# Nanobody recognition of a DUF523 domain-containing protein

The target was a bacterial DUF523 domain-containing protein: MRILVSACLMGLCTRYDGGHCENEELISLGTRHTLIPVCPEQLGGLPTPRVPCERVGDAILSKDGTDHTAAFERGAAEAFKLYKISGCAAAVLKARSPSCGKGPIYDGSFTGKLTDRAGVFAQKLLDAGIQVYDEGEISQIKY

The starting nanobody, numbered sequentially like the target, was: EVQLVESGGGVVQPGGSLRLSCVASRIIFGSYDFAWYRQTPGNQRDWLATINDDGSTSYADSVKGRFTVSRDNAKNTVYLQMNSLRPEDTALYYCRDDKKGYWGQGTLVTVSS

The predicted pose of the binder on its target:
């Protein structure tokens, strides 16, 4: 089975702060399945490290109000293309991310509050009827 | 490894109230965020509420104003106070830790006249 995964969950240093969120359970899936890593924000042309962003209405903004929506939308489109071309059957994406979060995500206040929305890429997958899991749902993946 | 146990589910009439509890063990409780989810048959689990380690709270629109999440760090317990219950609130309710992603086994809430 081919599974698209957030690159930071595989230990790649693609987070906005230049860190990772390596998940041992996800990496162990790679012994039985093909894991295809993606960082939609990097595919959209954003650097690592980069300023953190949150979804505010229809836009993606950094705390200073700079609009990064176009980069996020480009990255989501490229990540979706990768999903299709690679013949993936599911995705495991980083929770709370403004790109990858399947919901909830941060609410745009930059205060740690959450809202019942999905990130830009995750929403694209959900709208296509694709099964999306976060790093806490790996045991629930249907094979 | 984290262990979460939910309790407090039951049968209640529309307009009624219930308080769910989730006792967590084998963790440094004060450093964890916790969430409540619910699941109806045939559907994915829906997020309802989160309480962060600093006590700040977030709610899904469908429950905002009716449900209140709280924590008692001395008792290693997270609560969900559910008021003004409706038949569509009937579901299996889960507690989840948002650090490691472990789930409890769930407690059933039935809202029925």
């Amino acid at each position: 089975m081919r599974i698209l995964v957030s690159a930071c969950l595989m230990g790649l240093c693609t987070r906005y702060d230049g860190g990772h969120c390596e998940n041992e359970e996800l990496i162990s899936l790679g012994t039985r399945h093909t894991l295809i890593p993606v960082c939609p924000e990097q595919l959209g042309g954003l650097p690592t490290p980069r300023v953190p962003c949150e979804r505010v209405g229809d836009a993606i903004l950094s705390k200073d109000g700079t609009d990064h929506t176009a980069a996020f939308e480009r990255g989501a489109a490229e990540a979706f293309k990768l999903y299709k071309i690679s013949g993936c059957a599911a995705a495991v994406l980083k929770a709370r991310s403004p790109s990858c979060g399947k919901g909830p995500i941060y609410d745009g206040s930059f205060t740690g509050k959450l809202t019942d929305r999905a990130g830009v890429f995750a929403q694209k997958l959900l709208d296509a009827g694709i099964q999306v899991y976060d790093e806490g749902e790996i045991s629930q993946i249907k094979y | 490894e984290v262990q979460l146990v939910e309790s407090g589910g039951g049968v209640v009439q529309p307009g009624g109230s219930l308080r769910l509890s989730c006792v967590a063990s084998r963790i440094i409780f004060g450093s964890y965020d916790f969430a409540w989810y619910r699941q109806t048959p045939g559907n994915q689990r829906d997020w309802l509420a989160t309480i962060n380690d600093d006590g700040s709270t977030s709610y899904a629109d469908s429950v905002k104003g009716r449900f209140t999440v709280s924590r008692d760090n001395a008792k290693n317990t997270v609560y969900l106070q559910m008021n003004s219950l409706r038949p569509e609130d009937t579901a299996l309710y889960y507690c989840r830790d948002d650090k490691k992603g472990y789930w409890g086994q769930g407690t059933l809430v039935t809202v029925s006249s």

All structures and binding effects described here were predicted by computation, not measured.

## CDR2 at L114 and CDR3 at D134

The binder mutation S58→M, in CDR2, was predicted to impair binding severely. S58 had packed against target L114 and hydrogen-bonded to its backbone. Methionine is longer and has no hydroxyl to make that bond, and the variant could not be placed on the target with confidence.

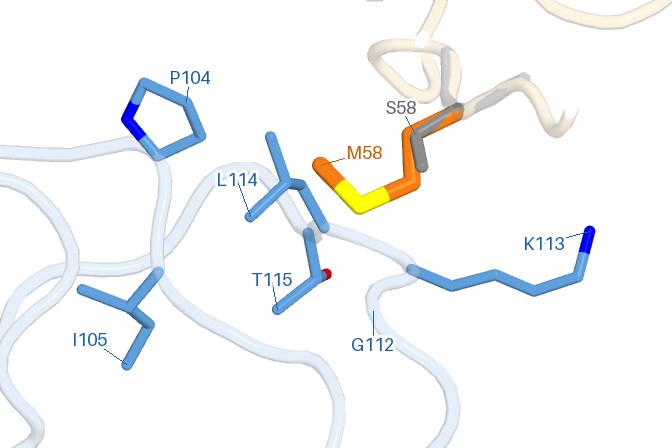
S58→M, overlaid on the parent pose near target K113, L114 and T115, with the old side chain gray, the new one orange and target residues blue. In every panel, a dashed line is a polar contact in that particular model; the discussion ignores those that don't recur across predictions.

With R96→N in the binder's CDR3, predicted affinity was far lower. The arginine had formed a salt bridge with target D134, whereas the asparagine variant had no reliable binding geometry. A short, neutral amide presumably could supply neither the reach nor the charge.

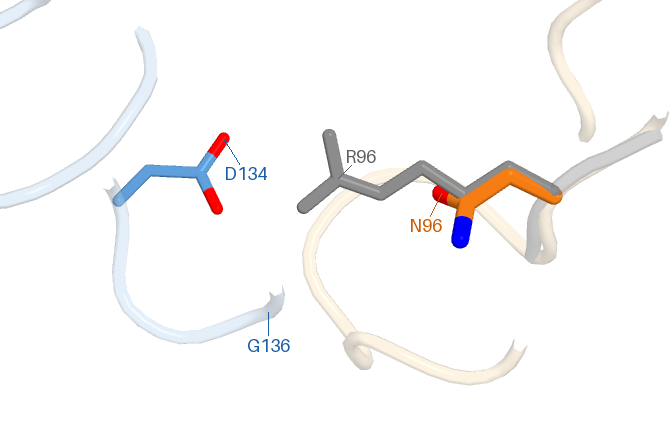
Binder R96→N, overlaid on the parent pose beside target D134 and G136.

S58→A also gave a much lower predicted affinity, with no dependable model of the complex. Alanine is essentially serine without its hydroxyl, so crowding was an unlikely cause. The result pointed instead to the hydrogen bond between binder S58 and the backbone of target L114.

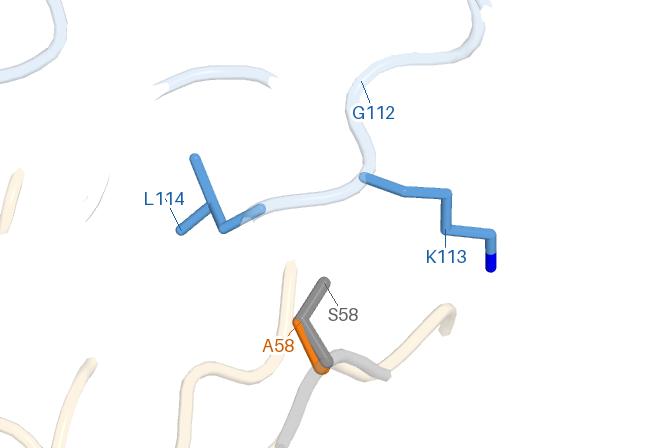
Binder S58→A beside target G112, K113 and L114.

## CDR2 at K113–L114 and the CDR3 loop

T57→D, in CDR2, was predicted to improve binding. The threonine had used its backbone to hydrogen-bond with target K113. Aspartate kept that bond and added a salt bridge to the same lysine, a plausible source of the gain. Elsewhere, binder R45 came to rest against target Q140, while binder W47 lost touch with target T115. This variant became the parent sequence.

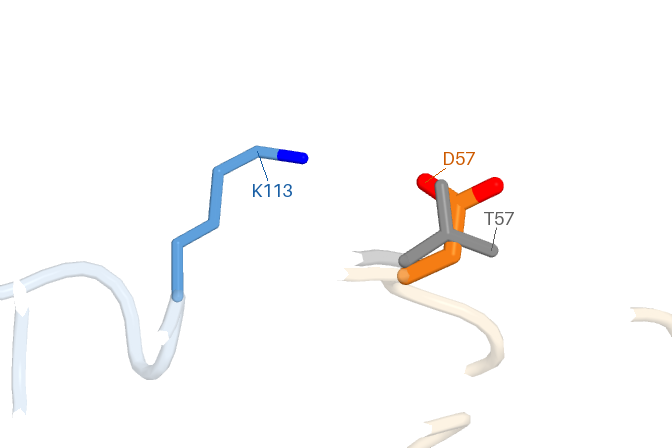
Binder T57→D beside target K113.

Predicted affinity was lower after K100→N in CDR3, and the mutation was not kept. Neither the lysine nor the asparagine made a persistent contact with the target, so the contacts did not explain the decline.

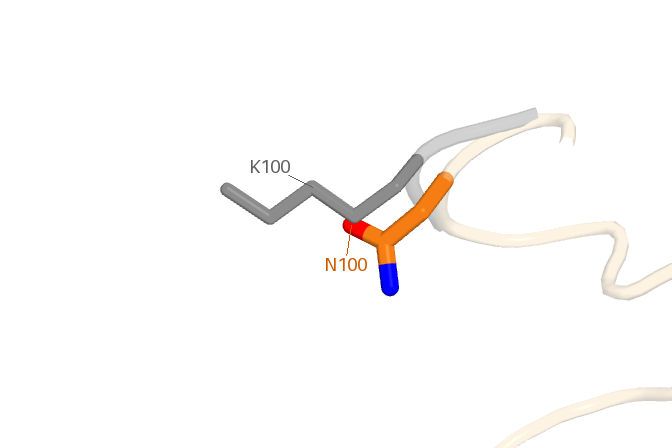
Binder K100→N, with no target residue near enough to be drawn.

The mutation S58→Y was predicted to impair binding greatly, and it left the nanobody's placement uncertain. Tyrosine has a hydroxyl, but carries it at the far end of a bulky ring. It probably could not reproduce the close approach of serine to the backbone of target L114.

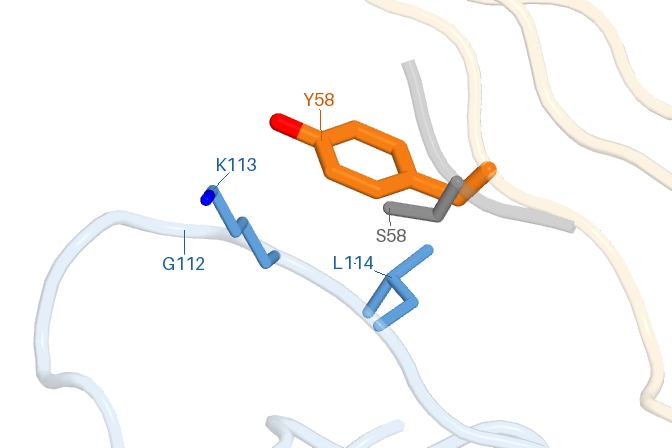
Binder S58→Y beside target G112, K113 and L114.

## The CDR3 salt bridges and the L114 backbone

For D98→E in CDR3, predicted affinity was far lower than that of the parent sequence. Binder D98 had formed a salt bridge with the target's R96. Glutamate made no lasting target contact, and the packing of binder R45 on target Q140 disappeared as well. Because the charge was unchanged, the result suggested a geometric requirement: one extra methylene may have carried the carboxylate out of position.

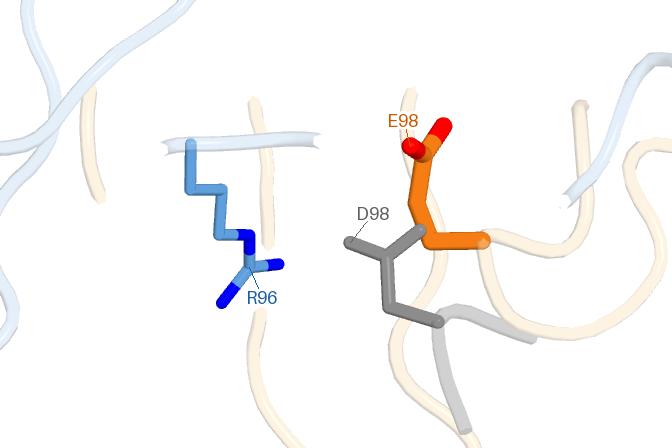
Binder D98→E beside target R96.

At the binder's own R96, the mutation R96→H was predicted to impair binding heavily. No credible docked arrangement replaced the one in which arginine had paired with target D134. Histidine is shorter and mostly uncharged at neutral pH, so it likely shared the shortcomings of asparagine.

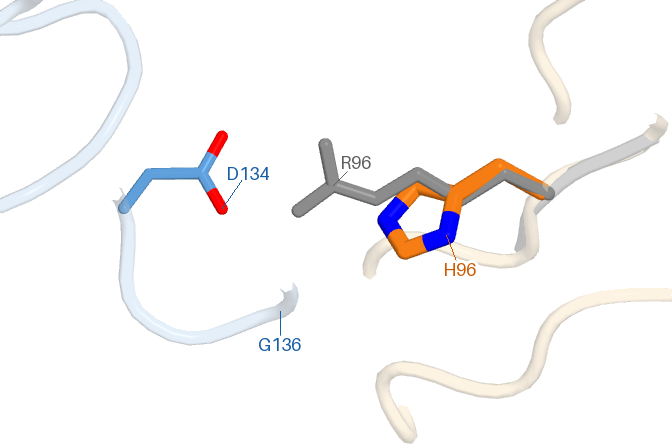
Binder R96→H, overlaid on the parent pose beside target D134 and G136.

S58→F left predicted affinity much lower and the binding mode unresolved. An aromatic ring can pack well against leucine, but phenylalanine has no side-chain donor for the backbone of target L114. Extra hydrophobic surface apparently could not substitute for the serine's hydrogen bond.

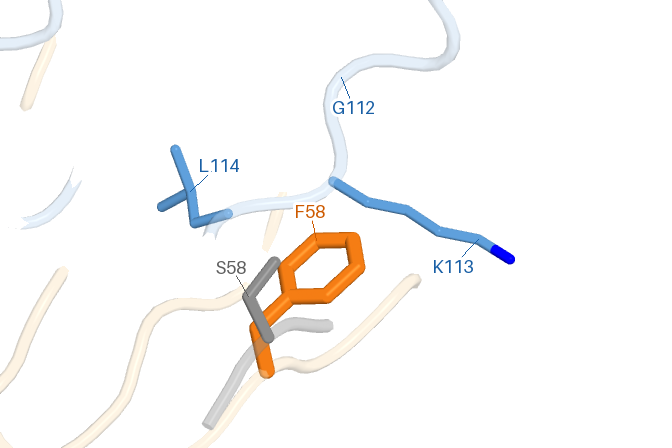
Binder S58→F beside target G112, K113 and L114.

Much lower predicted affinity likewise followed S58→I. Isoleucine put a branched hydrocarbon where serine had both touched and hydrogen-bonded to target L114, and the complex could not be modelled with confidence. The missing hydroxyl was again the simplest explanation, and the parent sequence still carried T57→D alone.

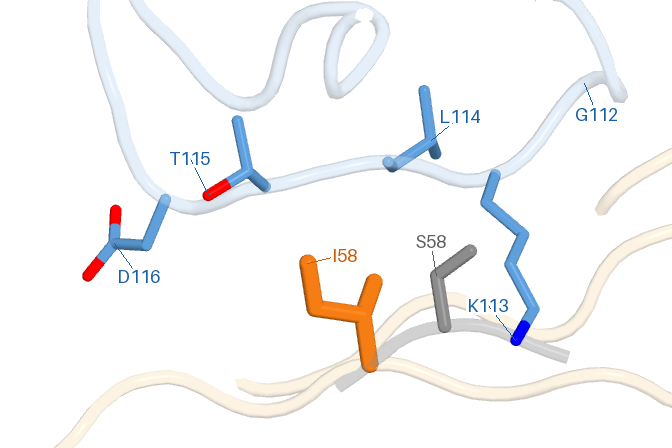
Binder S58→I beside the target segment from G112 to D116.

## CDR1 and the CDR3 flank

Predicted affinity was higher with Y32→I in CDR1. Neither tyrosine nor isoleucine was in sustained contact with the target, so the contacts offered no explanation. An indirect effect on the loop was possible, since the adjacent binder D33 formed a salt bridge with target R96, but this remained conjecture. The mutation joined T57→D in the parent sequence.

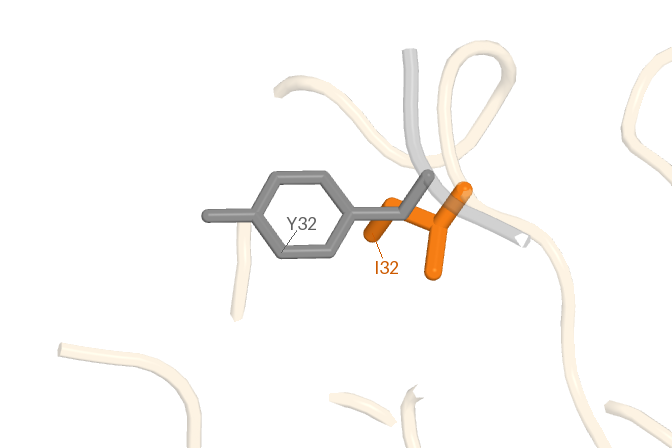
Binder Y32→I, with no target residue within drawing range.

G101→F, in CDR3, was predicted to improve binding further. Glycine had only grazed target G136, whereas phenylalanine packed against both E135 and G136. Having no side chain, a target glycine leaves its backbone accessible, and the ring plausibly covered surface that had gone unused.

The backbone of binder D61, in the framework, also gained a hydrogen bond to target D116, although this brought the negative charges of the two aspartates close together. G101→F was carried forward with T57→D and Y32→I.

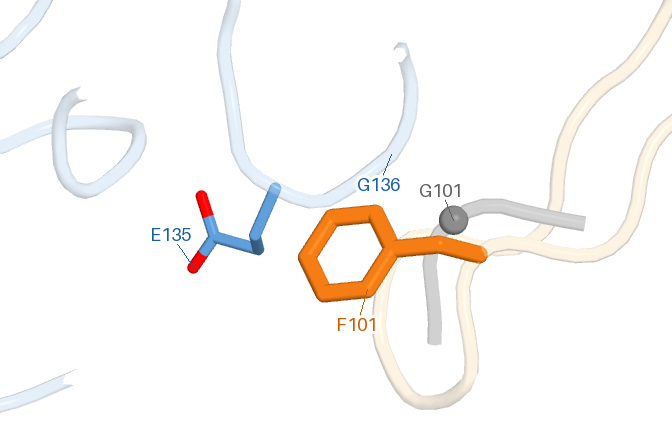
Binder G101→F beside target E135 and G136.

## The K113–D116 segment and the D134 loop

D57→P left predicted affinity essentially unchanged. In the parent sequence at this stage, binder D57 retained its backbone hydrogen bond to target K113, but the earlier salt bridge was no longer evident. Proline, which lacks a backbone NH, made no regular target contact at all.

The bond therefore seemed dispensable in this background, or its loss may have been offset by proline's rigidity. The result also cautioned against treating a negative charge here as essential. The parent sequence kept D57.

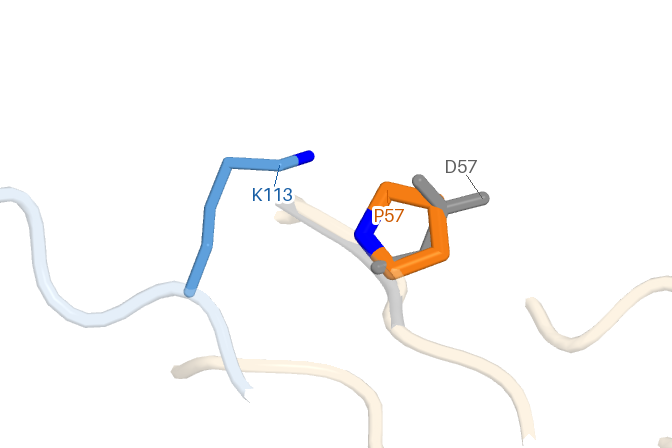
Binder D57→P beside target K113.

Introduced into this newer parent sequence, R96→N was again predicted to impair binding severely. Without the arginine that had bridged to target D134, the nanobody had no trustworthy position on the target. The accumulated mutations, including F101 on the same target loop, evidently did not compensate.

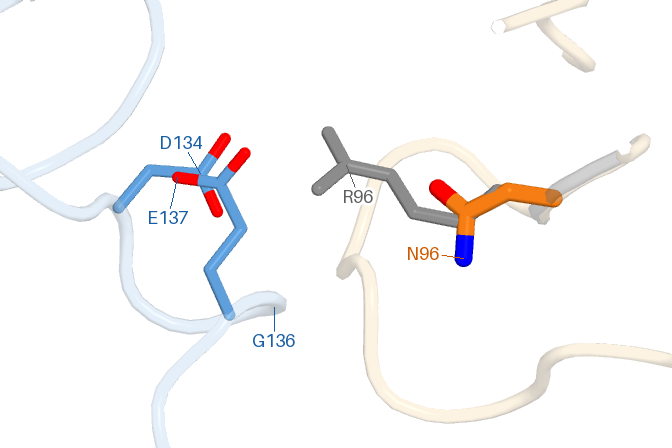
Binder R96→N, overlaid on the parent pose beside target D134, G136 and E137.

In the same background, S58→I gave a far lower predicted affinity. This time the contacts could be described: isoleucine packed against target L114, T115 and D116, but the hydrogen bond to the L114 backbone was gone. Binder D57 and D61 also lost their backbone hydrogen bonds, to target K113 and D116 respectively.

Farther away, binder Q44 gained hydrogen bonds to target Q131 and E137 and packed against target Y133. The pattern suggested that the nanobody had shifted, and that broader packing did not repay the bonds lost along the K113–D116 segment. The mutation was not retained.

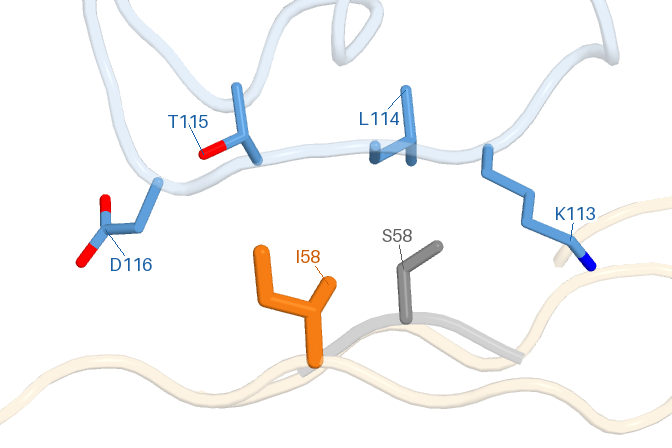
Binder S58→I beside target K113, L114, T115 and D116.

## What the target asked of a binder

The best design combined Y32→I, T57→D and G101→F. Its interface was modelled with confidence, and its predicted affinity was far higher than that of the starting nanobody.

Its sequence was: EVQLVESGGGVVQPGGSLRLSCVASRIIFGSIDFAWYRQTPGNQRDWLATINDDGSDSYADSVKGRFTVSRDNAKNTVYLQMNSLRPEDTALYYCRDDKKFYWGQGTLVTVSS

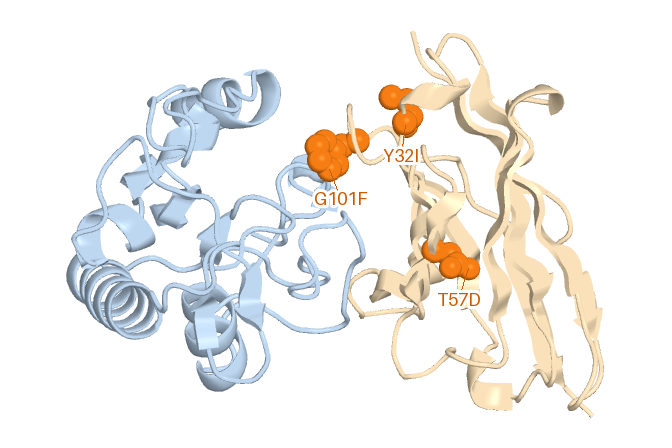
The final complex, with the target pale blue, the binder pale orange and side chains that differ from the start shown as orange spheres.

The predictions favored precisely sized polar side chains at the core of the interface. Binder position 58 called for serine, with its small hydroxyl at the backbone of target L114. Position 96 called for the long, positive arginine opposite target D134, and position 98 for the short, negative aspartate opposite target R96.

Around these, the predictions favored an aromatic ring at binder position 101 against target E135 and G136. Position 57 was more permissive: aspartate did better than threonine beside target K113, and proline later did about as well as aspartate. Isoleucine at 32 and lysine at 100 were preferred without any stable target contact to explain why.

Other binder residues supported the modelled interface but were never varied. They included D33 at target R96, T50 at target L114 and N52 at the backbone of target G112. The framework contributed too, notably W47 against target P104 and D116, R45 against target Q140, and W103 at the backbone of target G136.

The predictions argued against removing the hydroxyl or adding bulk at binder position 58, placing a shorter, neutral residue at 96, and lengthening the acid at 98. At these positions, even changes as modest as serine to alanine or aspartate to glutamate carried a large predicted cost.